Editing an antibody against a DUF4189 protein

The target, a DUF4189 domain-containing protein from Alphaproteobacteria: MTLLVLLASLYVAPNAWAVGAIAIDDQMGDDEPAYGVAVGEDNKRSAKKAALRYCRQNGGSNCRFIVWFETCGAVAVSKDYYGYGYGRTKAKATADALNMCDSNECNIVSAECE

The starting antibody Fv, numbered sequentially along each chain: VH: QVQLQESGPGLVAPSQSLSITCTVSGFSLTSYDVNWVRQPPGKGLEWLGMIRYNGETAYNSALKSRLSISKDNSKSQVFLKMNSLHTDDTARYYCARGNRRIIRYWGQGTTLTVSS VL: DIVLTQSPASLSASVGETVTITCRASGNIKMKLAWYQQKQGKSPQLLVYYAHLLADGVPSRFSGSGSGTQYSLKINSLQPEDFGSYYCQHFRITPFTFGGGTKLEIK

Predicted complex (target, then binder):
């Protein structure tokens, strides 16, 4: 799995270093967290604004910025937890999100790469 | 605005039972968990237990035989009961709102003194 | 049950100093850790959750870090309002135990 992601899926666009961002609303009561994962933005400010907008569009009313990322970002959820991750590959981002979420019921709900 | 307020008897004799009520506003008990935490005078915080939005409960391992947590969703009330009180149970008792296991809002607490 | 050991139990520092409080878990809590501040006579308030995420309204001079069994809370440029007690709590598996606390006195 790791080798496939490193070799096959990384066609990074040259020097249009897009910035990604993750936003989450974890105050949704018993509903799943709302989330926004933005890619393809020109700078950190734009990426943050886009992630927050996507989180609101997904139903969040208390969205908060979590992190910027350069290449891949991911969000995992379960009944009781959530996690996020980022890295050079989708495999790394999703593995870190699942590890943070840390339940056999965790599922990736968003994984986006530049 | 999220608020939690504890009310209890204040003073109870040893071997008796405690009942504390947490009245909440600004959120529904069908959407959020409520935790109970106590703090003996001059000491640290001790988690007592919680009741989940769906009614599931969990308790402090050392105290579980004496603890019961229940709620009335329609009255916005959560109840803590503790049997066989000891003087060691003297503390300030808090209820607190959690979501996904994270406590974010606390009541002001109510003091229980166990003394003969 | 997972036991959280906080150190130091008490700490004196001057305004403007940087302090670090530690929390060690008896088992891996996989970053399911929160930090609370409690000012004298007040209820606790959430500062940090998931080991490093600041709660809303918490000044950036606070930062949390750690993984596995070792965690810390750092307060840069201490302010007079930072005086009080600090507690860690894990939320990985019930019971969600607290650390023993750290009393921070400003001198």
């Amino acid at each position: 799995m790791t080798l496939l992601v490193l070799l096959a899926s990384l066609y990074v666009a040259p020097n249009a270093w897009a910035v990604g961002a993750i936003a989450i609303d974890d105050q949704m009561g018993d509903d799943e967290p709302a989330y926004g994962v933005a890619v393809g933005e020109d700078n950190k400010r734009s990426a943050k604004k886009a992630a927050l907008r996507y989180c609101r569009q997904n139903g969040g009313s208390n969205c908060r910025f979590i992190v910027w990322f350069e290449t891949c970002g991911a969000v995992a959820v379960s009944k009781d937890y959530y996690g996020y991750g980022y890295g050079r590959t989708k495999a790394k981002a999703t593995a870190d999100a699942l590890n943070m979420c840390d339940s056999n019921e965790c599922n990736i709900v968003s994984a986006e790469c530049e | 605005q999220v608020q939690l307020q504890e009310s209890g008897p204040g003073l109870v004799a040893p071997s008796q039972s405690l009942s504390i009520t947490c009245t909440v506003s600004g959120f529904s008990l069908t959407s959020y968990d409520v935790n109970w935490v106590r703090q003996p005078p001059g000491k640290g915080l001790e988690w007592l237990g919680m009741i989940r939005y769906n009614g599931e409960t969990a308790y402090n391992s050392a105290l579980k035989s004496r603890l019961s947590i229940s709620k009335d969703n329609s009255k916005s009330q959560v109840f803590l009961k503790m049997n066989s009180l000891h003087t060691d149970d003297t503390a300030r008792y808090y209820c607190a709102r959690g979501n996904r296991r994270i406590i974010r809002y606390w009541g002001q607490g109510t003091t229980l003194t166990v003394s003969s | 049950d997972i036991v959280l050991t906080q150190s130091p139990a008490s700490l004196s520092a001057s305004v403007g100093e940087t302090v670090t409080i530690t929390c060690r878990a008896s088992g891996n809590i996989k970053m399911k850790l929160a930090w609370y501040q409690q000012k004298q006579g007040k209820s606790p308030q959430l500062l940090v959750y998931y080991a490093h995420l600041l709660a809303d309204g918490v000044p950036s001079r606070f930062s949390g870090s750690g993984s596995g069994t070792q965690y810390s809370l750092k307060i840069n440029s201490l302010q007079p309002e930072d005086f009080g007690s600090y507690y860690c709590q894990h939320f990985r598996i019930t019971p969600f135990t607290f650390g023993g606390g750290t009393k921070l006195e400003i001198k």

The heavy chain faced an acidic target loop, Asp26 to Pro33, and a second loop, Ser78 to Tyr81. The light chain shared Tyr81 and reached the target's strand residues Arg64, Tyr82 and Tyr84, helical Met100 and Cys101, and neighbouring Asp102. All structures and binding changes here were computed, not measured in the lab.

The first design made the edit heavy Tyr53→Arg, and its predicted binding was much weaker than that of the starting sequence. This CDR-H2 tyrosine had rested against the target's Asp30 and Lys79, hydrogen bonding to the lysine. The variant could not be placed reliably, leaving the cause unclear.

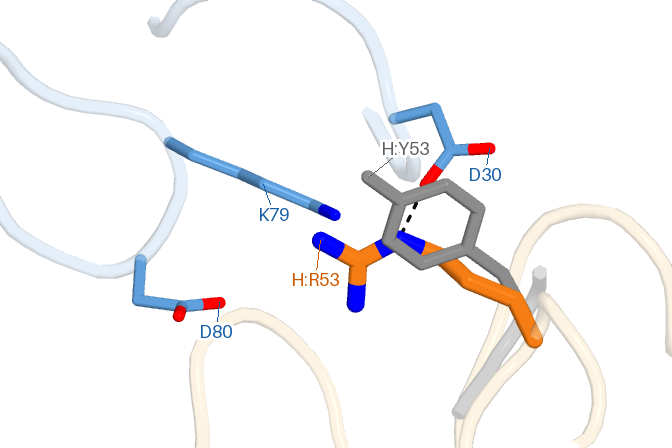
Heavy Tyr53→Arg, with the old side chain gray, the new one orange, and target Asp30, Lys79 and Asp80 blue. Each close-up shows one of several predicted models, with close polar atoms joined by dashes; the text follows the consensus of the predictions, so the two can differ.

Taken on its own, heavy Asn99→Arg appeared to strongly disfavor predicted binding. In CDR-H3, the asparagine had hydrogen bonded to the backbone of target Gly29. No dependable complex emerged; arginine may be too long for that spot.

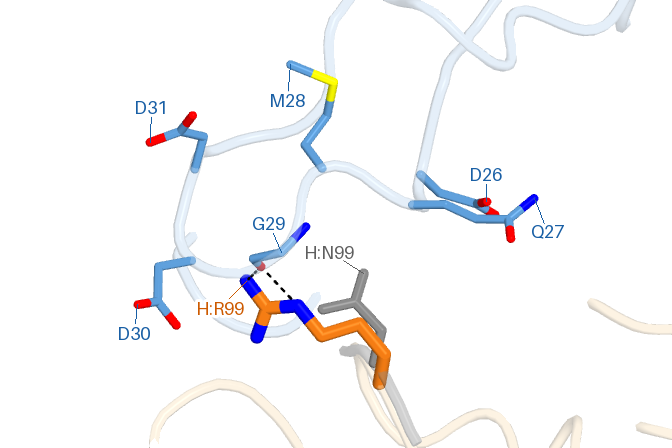
Heavy Asn99→Arg beside the target loop from Asp26 to Asp31.

The expected effect of heavy Arg100→Thr / light Leu53→Pro / light Arg92→Glu on affinity was very detrimental. Arg100 had bonded to backbone in both target loops, Leu53 had touched target Tyr84, and Arg92 had paired with target Asp102. The new arrangement was uncertain, though glutamate would plausibly repel that aspartate.

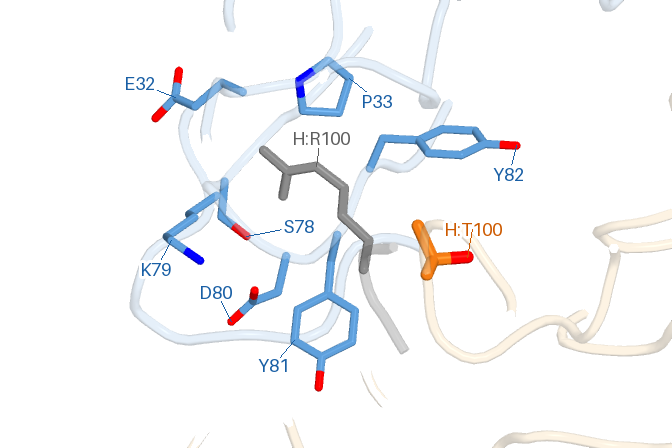
Heavy Arg100→Thr near target Pro33 and Ser78 to Tyr82.

With heavy Asn99→Tyr / light His52→Trp, the parent sequence remained by far the better predicted binder. Larger rings replaced the Gly29 partner and a histidine that had bonded to and lain against target Tyr84. Crowding is possible, but no trustworthy structure showed it.

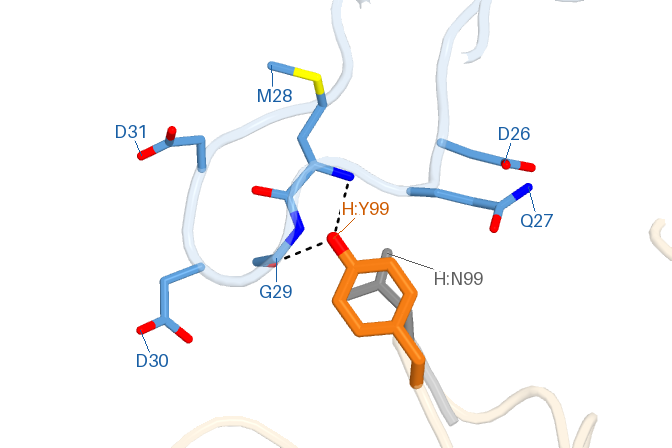
Heavy Asn99→Tyr beside target Asp26 to Asp31.

After heavy Tyr53→Arg / heavy Arg101→Met / light Met31→Phe, predicted affinity was higher, and this became the parent sequence. Arg53 left target Lys79 and formed a salt bridge with Asp30. Heavy Met101 gave up a salt bridge to target Asp80 but still packed against it and Tyr81. In CDR-L1, Phe31 reached target Met100, where methionine had made no lasting contact. Since Arg53 alone had fared badly, its effect apparently depended on the accompanying edits.

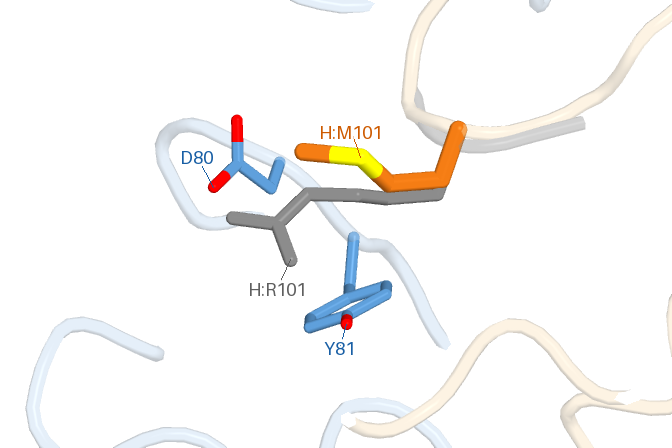
Heavy Arg101→Met against target Asp80 and Tyr81.

The light Tyr50→Arg / Phe91→Trp / Arg92→Lys design had far weaker modelled binding than the parent sequence. Tyr50 had leaned on the target's Tyr82 and Met100, Phe91 on its Tyr81, and Arg92 had bridged to its Asp102. These edits may have disturbed a close aromatic fit, though the variant's position was unresolved.

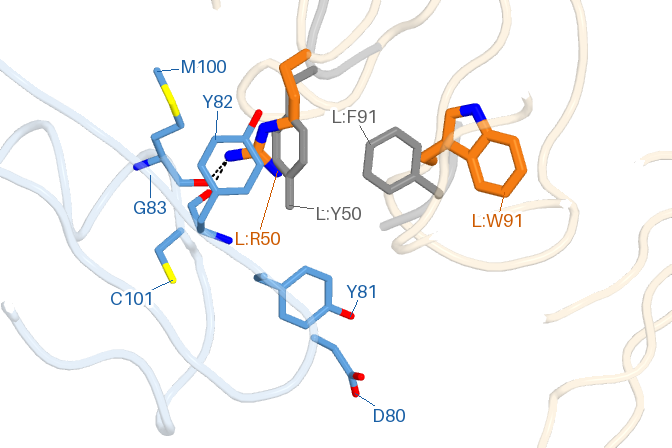
Light Tyr50→Arg / Phe91→Trp near target Tyr81, Tyr82 and Met100.

Taken as a pair, heavy Arg53→Ser / light Leu54→Trp appeared to favor predicted binding, and both were carried forward. Little serine held target Asp30 with a hydrogen bond in place of the salt bridge. Trp54 kept leucine's backbone bond to target Arg64, while heavy Asn99 gained one to the backbone of target Met28. Neither edit could be credited separately.

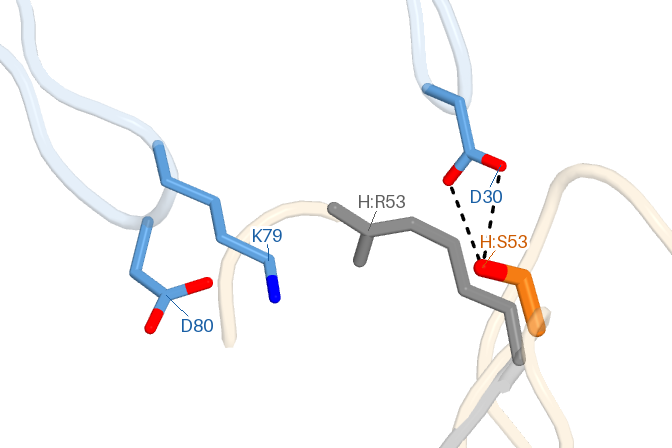
Heavy Arg53→Ser near target Asp30, Lys79 and Asp80.

For heavy Arg52→Tyr / light Phe31→Ile / light Leu53→Gln, the computed effect on affinity was severely detrimental. Arg52 had paired with target Asp80, despite lying near the like-charged Lys79. Phe31 had covered target Met100, and Leu53 had met target Ile66 and Tyr84. Losing a charge pair and altering greasy contacts could both matter, but no credible complex was obtained.

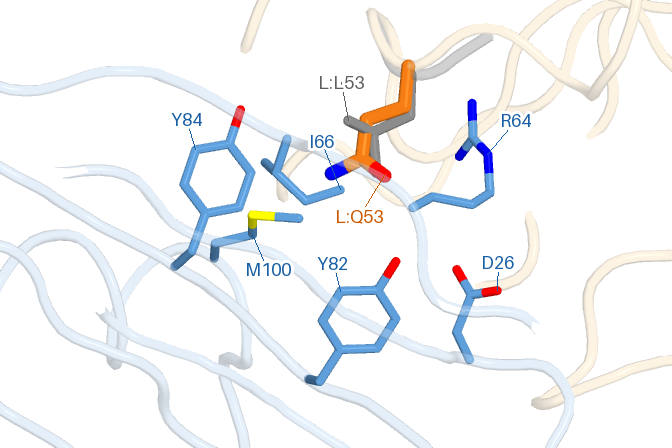
Light Leu53→Gln, laid onto the parent's pose, near target Ile66, Tyr82 and Tyr84.

With heavy Arg104→His, the parent sequence was outperformed as a predicted binder, and the edit was kept. Arginine had formed a salt bridge with target Asp26 and touched Gln27, whereas histidine made no persistent contact. Heavy Asn99 switched its bond from the target's Met28 backbone to that of Asp26, and light His52 gained contact with target Met100. The benefit may therefore have been indirect, with a shorter residue letting its neighbours settle.

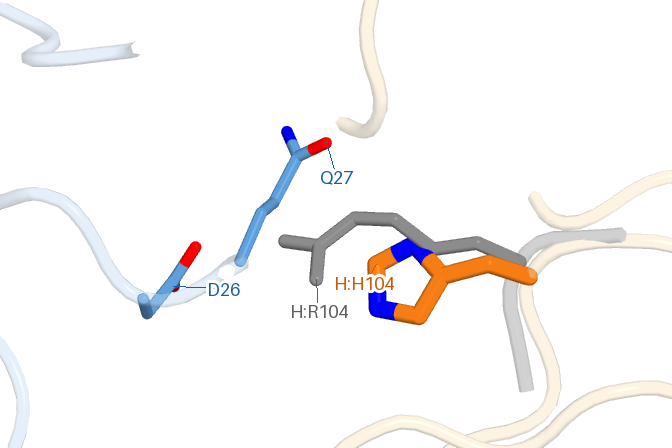
Heavy Arg104→His near target Asp26 and Gln27.

After light Phe31→Met, expected affinity was lower. The ring had by now spanned the target's Asn99 and Met100, while methionine reached only Met100. Heavy Met101 also lost target Tyr81. A broad, rigid side chain seems to cover this helix better than a flexible one.

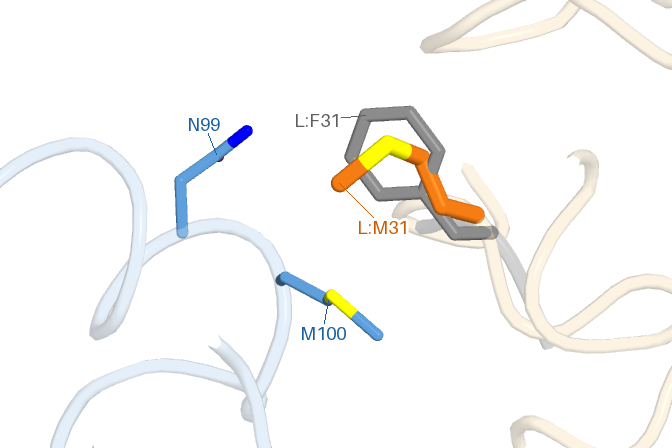
Light Phe31→Met against target Asn99 and Met100.

The heavy Met101→Asn design was predicted to bind more weakly than the parent sequence. Asparagine only grazed target Asp80 and Tyr81, and heavy Arg52 lost its salt bridge to Asp80. Like the original arginine, methionine probably supplied the length needed to lie along these residues.

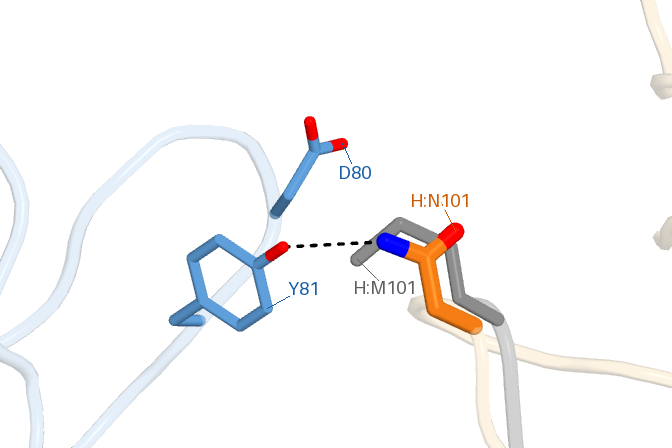
Heavy Met101→Asn beside target Asp80 and Tyr81.

By itself, light Leu53→Ile appeared to disfavor computed binding. Isoleucine actually packed against the target's Ile66, Tyr82 and Tyr84, which leucine now merely brushed. However, light Lys32 lost its bond to the target's Cys101 backbone, and light Phe31 and heavy Asn99 each lost a contact. Tighter packing here may have pulled other parts out of register.

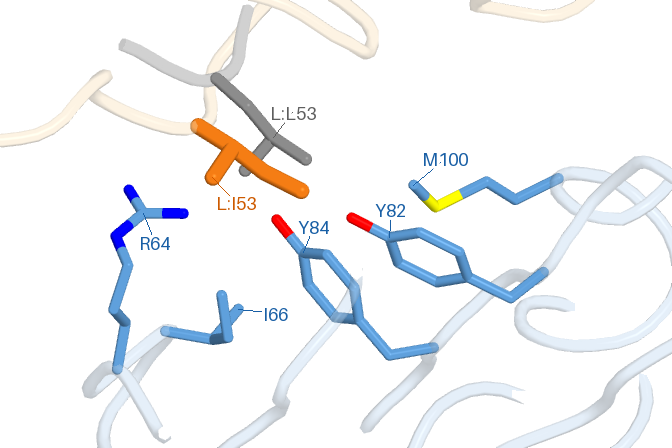
Light Leu53→Ile near target Ile66, Tyr82 and Tyr84.

The predicted effect of heavy Ser53→Asp / light Tyr50→Ala / light Phe91→Asn was highly detrimental. The edits put a negative charge beside target Asp30 and removed the rings that had met target Tyr81, Tyr82 and Met100. Repulsion and lost packing are both plausible, although no binding mode could be settled on.

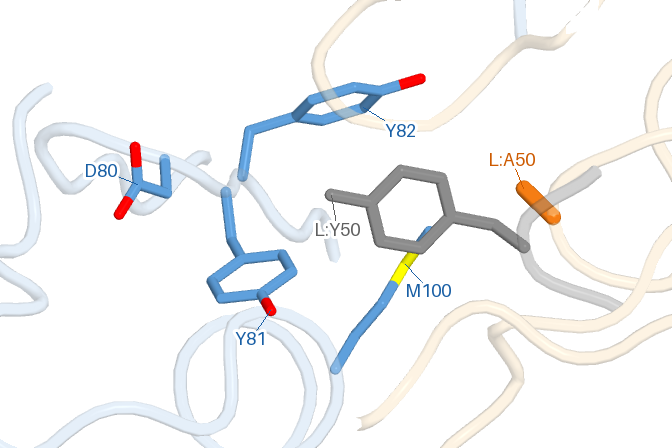
Light Tyr50→Ala near target Tyr81, Tyr82 and Met100.

With light Phe31→Met / Trp54→Leu, the parent sequence stayed the better modelled binder. Methionine held no stable contact with the target helix, while Leu54 preserved the backbone bond to target Arg64. Light Lys30 gained a salt bridge to target Asp102, apparently too little to compensate. Phe31→Met alone had already been unfavorable, so tryptophan's contribution remained open.

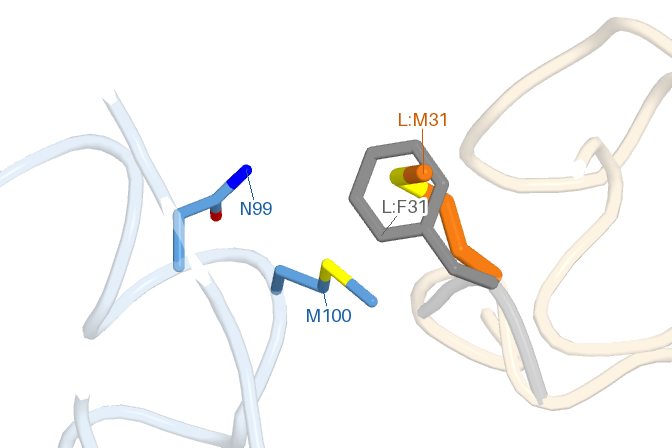
Light Phe31→Met near target Asn99 and Met100.

After heavy Arg100→Trp, predicted affinity was much lower. Tryptophan spread widely across both target loops and bonded to the Gly29 backbone, but arginine's bonds to the Ser78, Lys79 and Tyr81 backbone vanished. Light His52 also lost packing against target Tyr84 and Met100. Bulk seemed a poor substitute for arginine's fan of hydrogen bond donors.

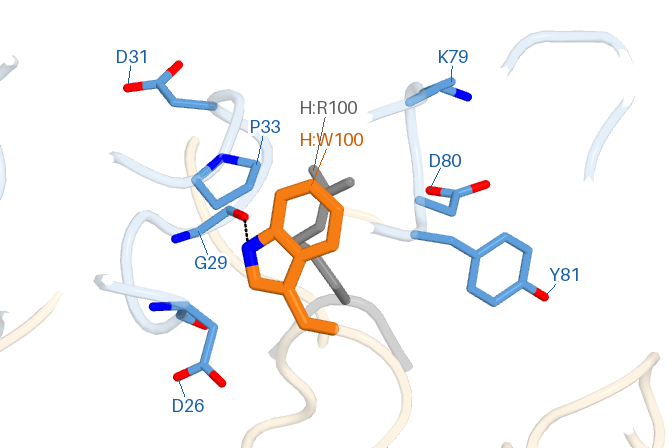
Heavy Arg100→Trp among target Gly29, Pro33, Lys79, Asp80 and Tyr81.

The heavy Arg100→Gln / light Tyr49→Arg / light Asp56→Glu design had far weaker expected binding than the parent sequence. Glutamine bonded to the target backbone at Gly29, Asp31 and Lys79, but missed Ser78 and Tyr81. Framework Tyr49 had hydrogen bonded to both target Asp26 and Arg64; arginine paired with the former but brought like charge near the latter. Glu56 retained the salt bridge to Arg64, making the other edits likelier culprits.

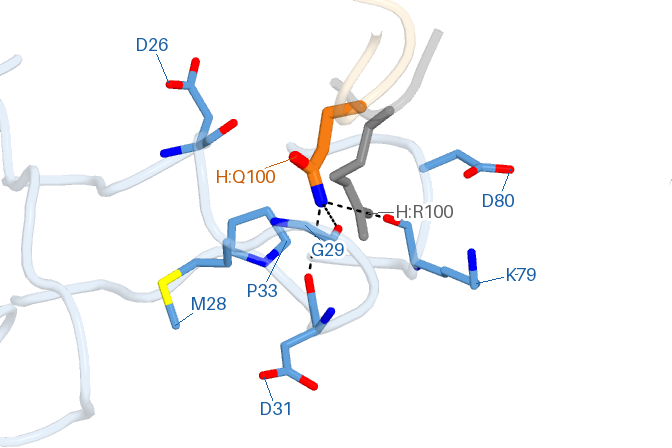
Heavy Arg100→Gln among target Gly29, Asp31, Pro33 and Lys79.

Taken together, heavy Ser53→Tyr / heavy Asn99→Arg / light Trp54→Leu appeared to strongly disfavor predicted binding. Tyr53 touched target Lys79 instead of bonding to Asp30, and Leu54 kept its backbone bond to target Arg64. Arg99 shifted from the target's Asp26 and Gln27 toward Asp30 and Asp31. Heavy Ser31 lost its backbone bond to target Asp30, and heavy Arg100 its bond to target Tyr81, again suggesting that a large residue fits poorly at heavy position 99.

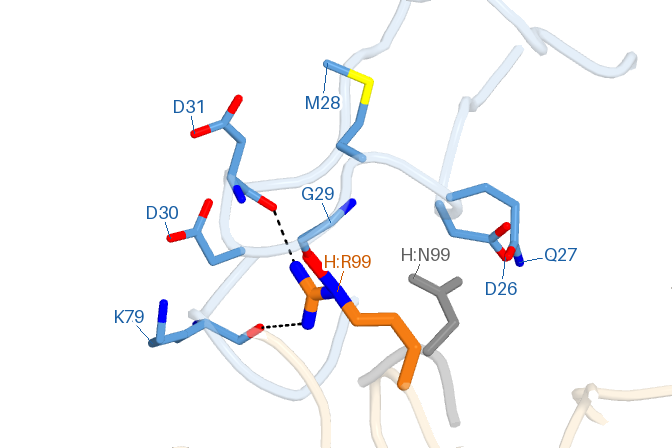
Heavy Asn99→Arg along target Asp26 to Asp31.

The best design overall carried heavy Tyr53→Ser / Arg101→Met / Arg104→His and light Met31→Phe / Leu54→Trp. It was predicted to bind far better than the start, with a confidently modelled interface.

Its sequence: VH: QVQLQESGPGLVAPSQSLSITCTVSGFSLTSYDVNWVRQPPGKGLEWLGMIRSNGETAYNSALKSRLSISKDNSKSQVFLKMNSLHTDDTARYYCARGNRMIIHYWGQGTTLTVSS VL: DIVLTQSPASLSASVGETVTITCRASGNIKFKLAWYQQKQGKSPQLLVYYAHLWADGVPSRFSGSGSGTQYSLKINSLQPEDFGSYYCQHFRITPFTFGGGTKLEIK

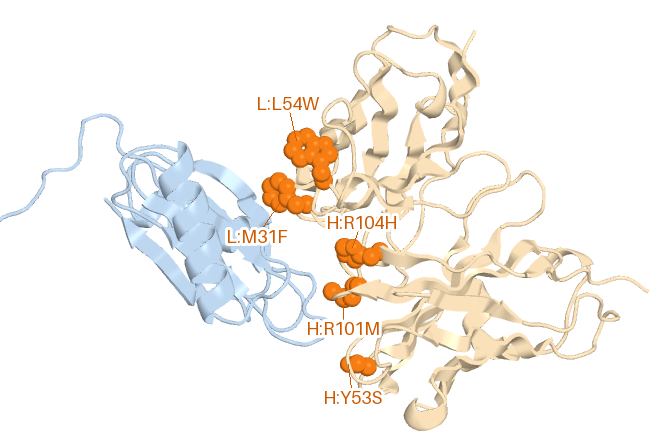
The whole final complex, with the target pale blue, the antibody pale orange, and side chains that differ from the start as orange spheres.

For the target's loops, the predictions favored precise backbone hydrogen bonding from heavy Arg100 and a compact polar residue, asparagine, at heavy 99. They favored a long side chain such as methionine at heavy 101, against target Asp80 and Tyr81, and phenylalanine at light 31, over the target helix.

Other preferences rested on combined edits and were less certain. These included serine at heavy 53 facing target Asp30, light Tyr50, His52 and Phe91 against the target's tyrosines, and light Tyr49 between its Asp26 and Arg64. The best design also kept heavy Arg52, light Arg92 and light Asp56 paired with target Asp80, Asp102 and Arg64, respectively.

The predictions argued against bulk at heavy 99, replacing heavy Arg100, shortening heavy 101, and isoleucine at light 53. They also cautioned against meeting every target aspartate with an arginine: histidine was preferred at heavy 104, even at the cost of a salt bridge.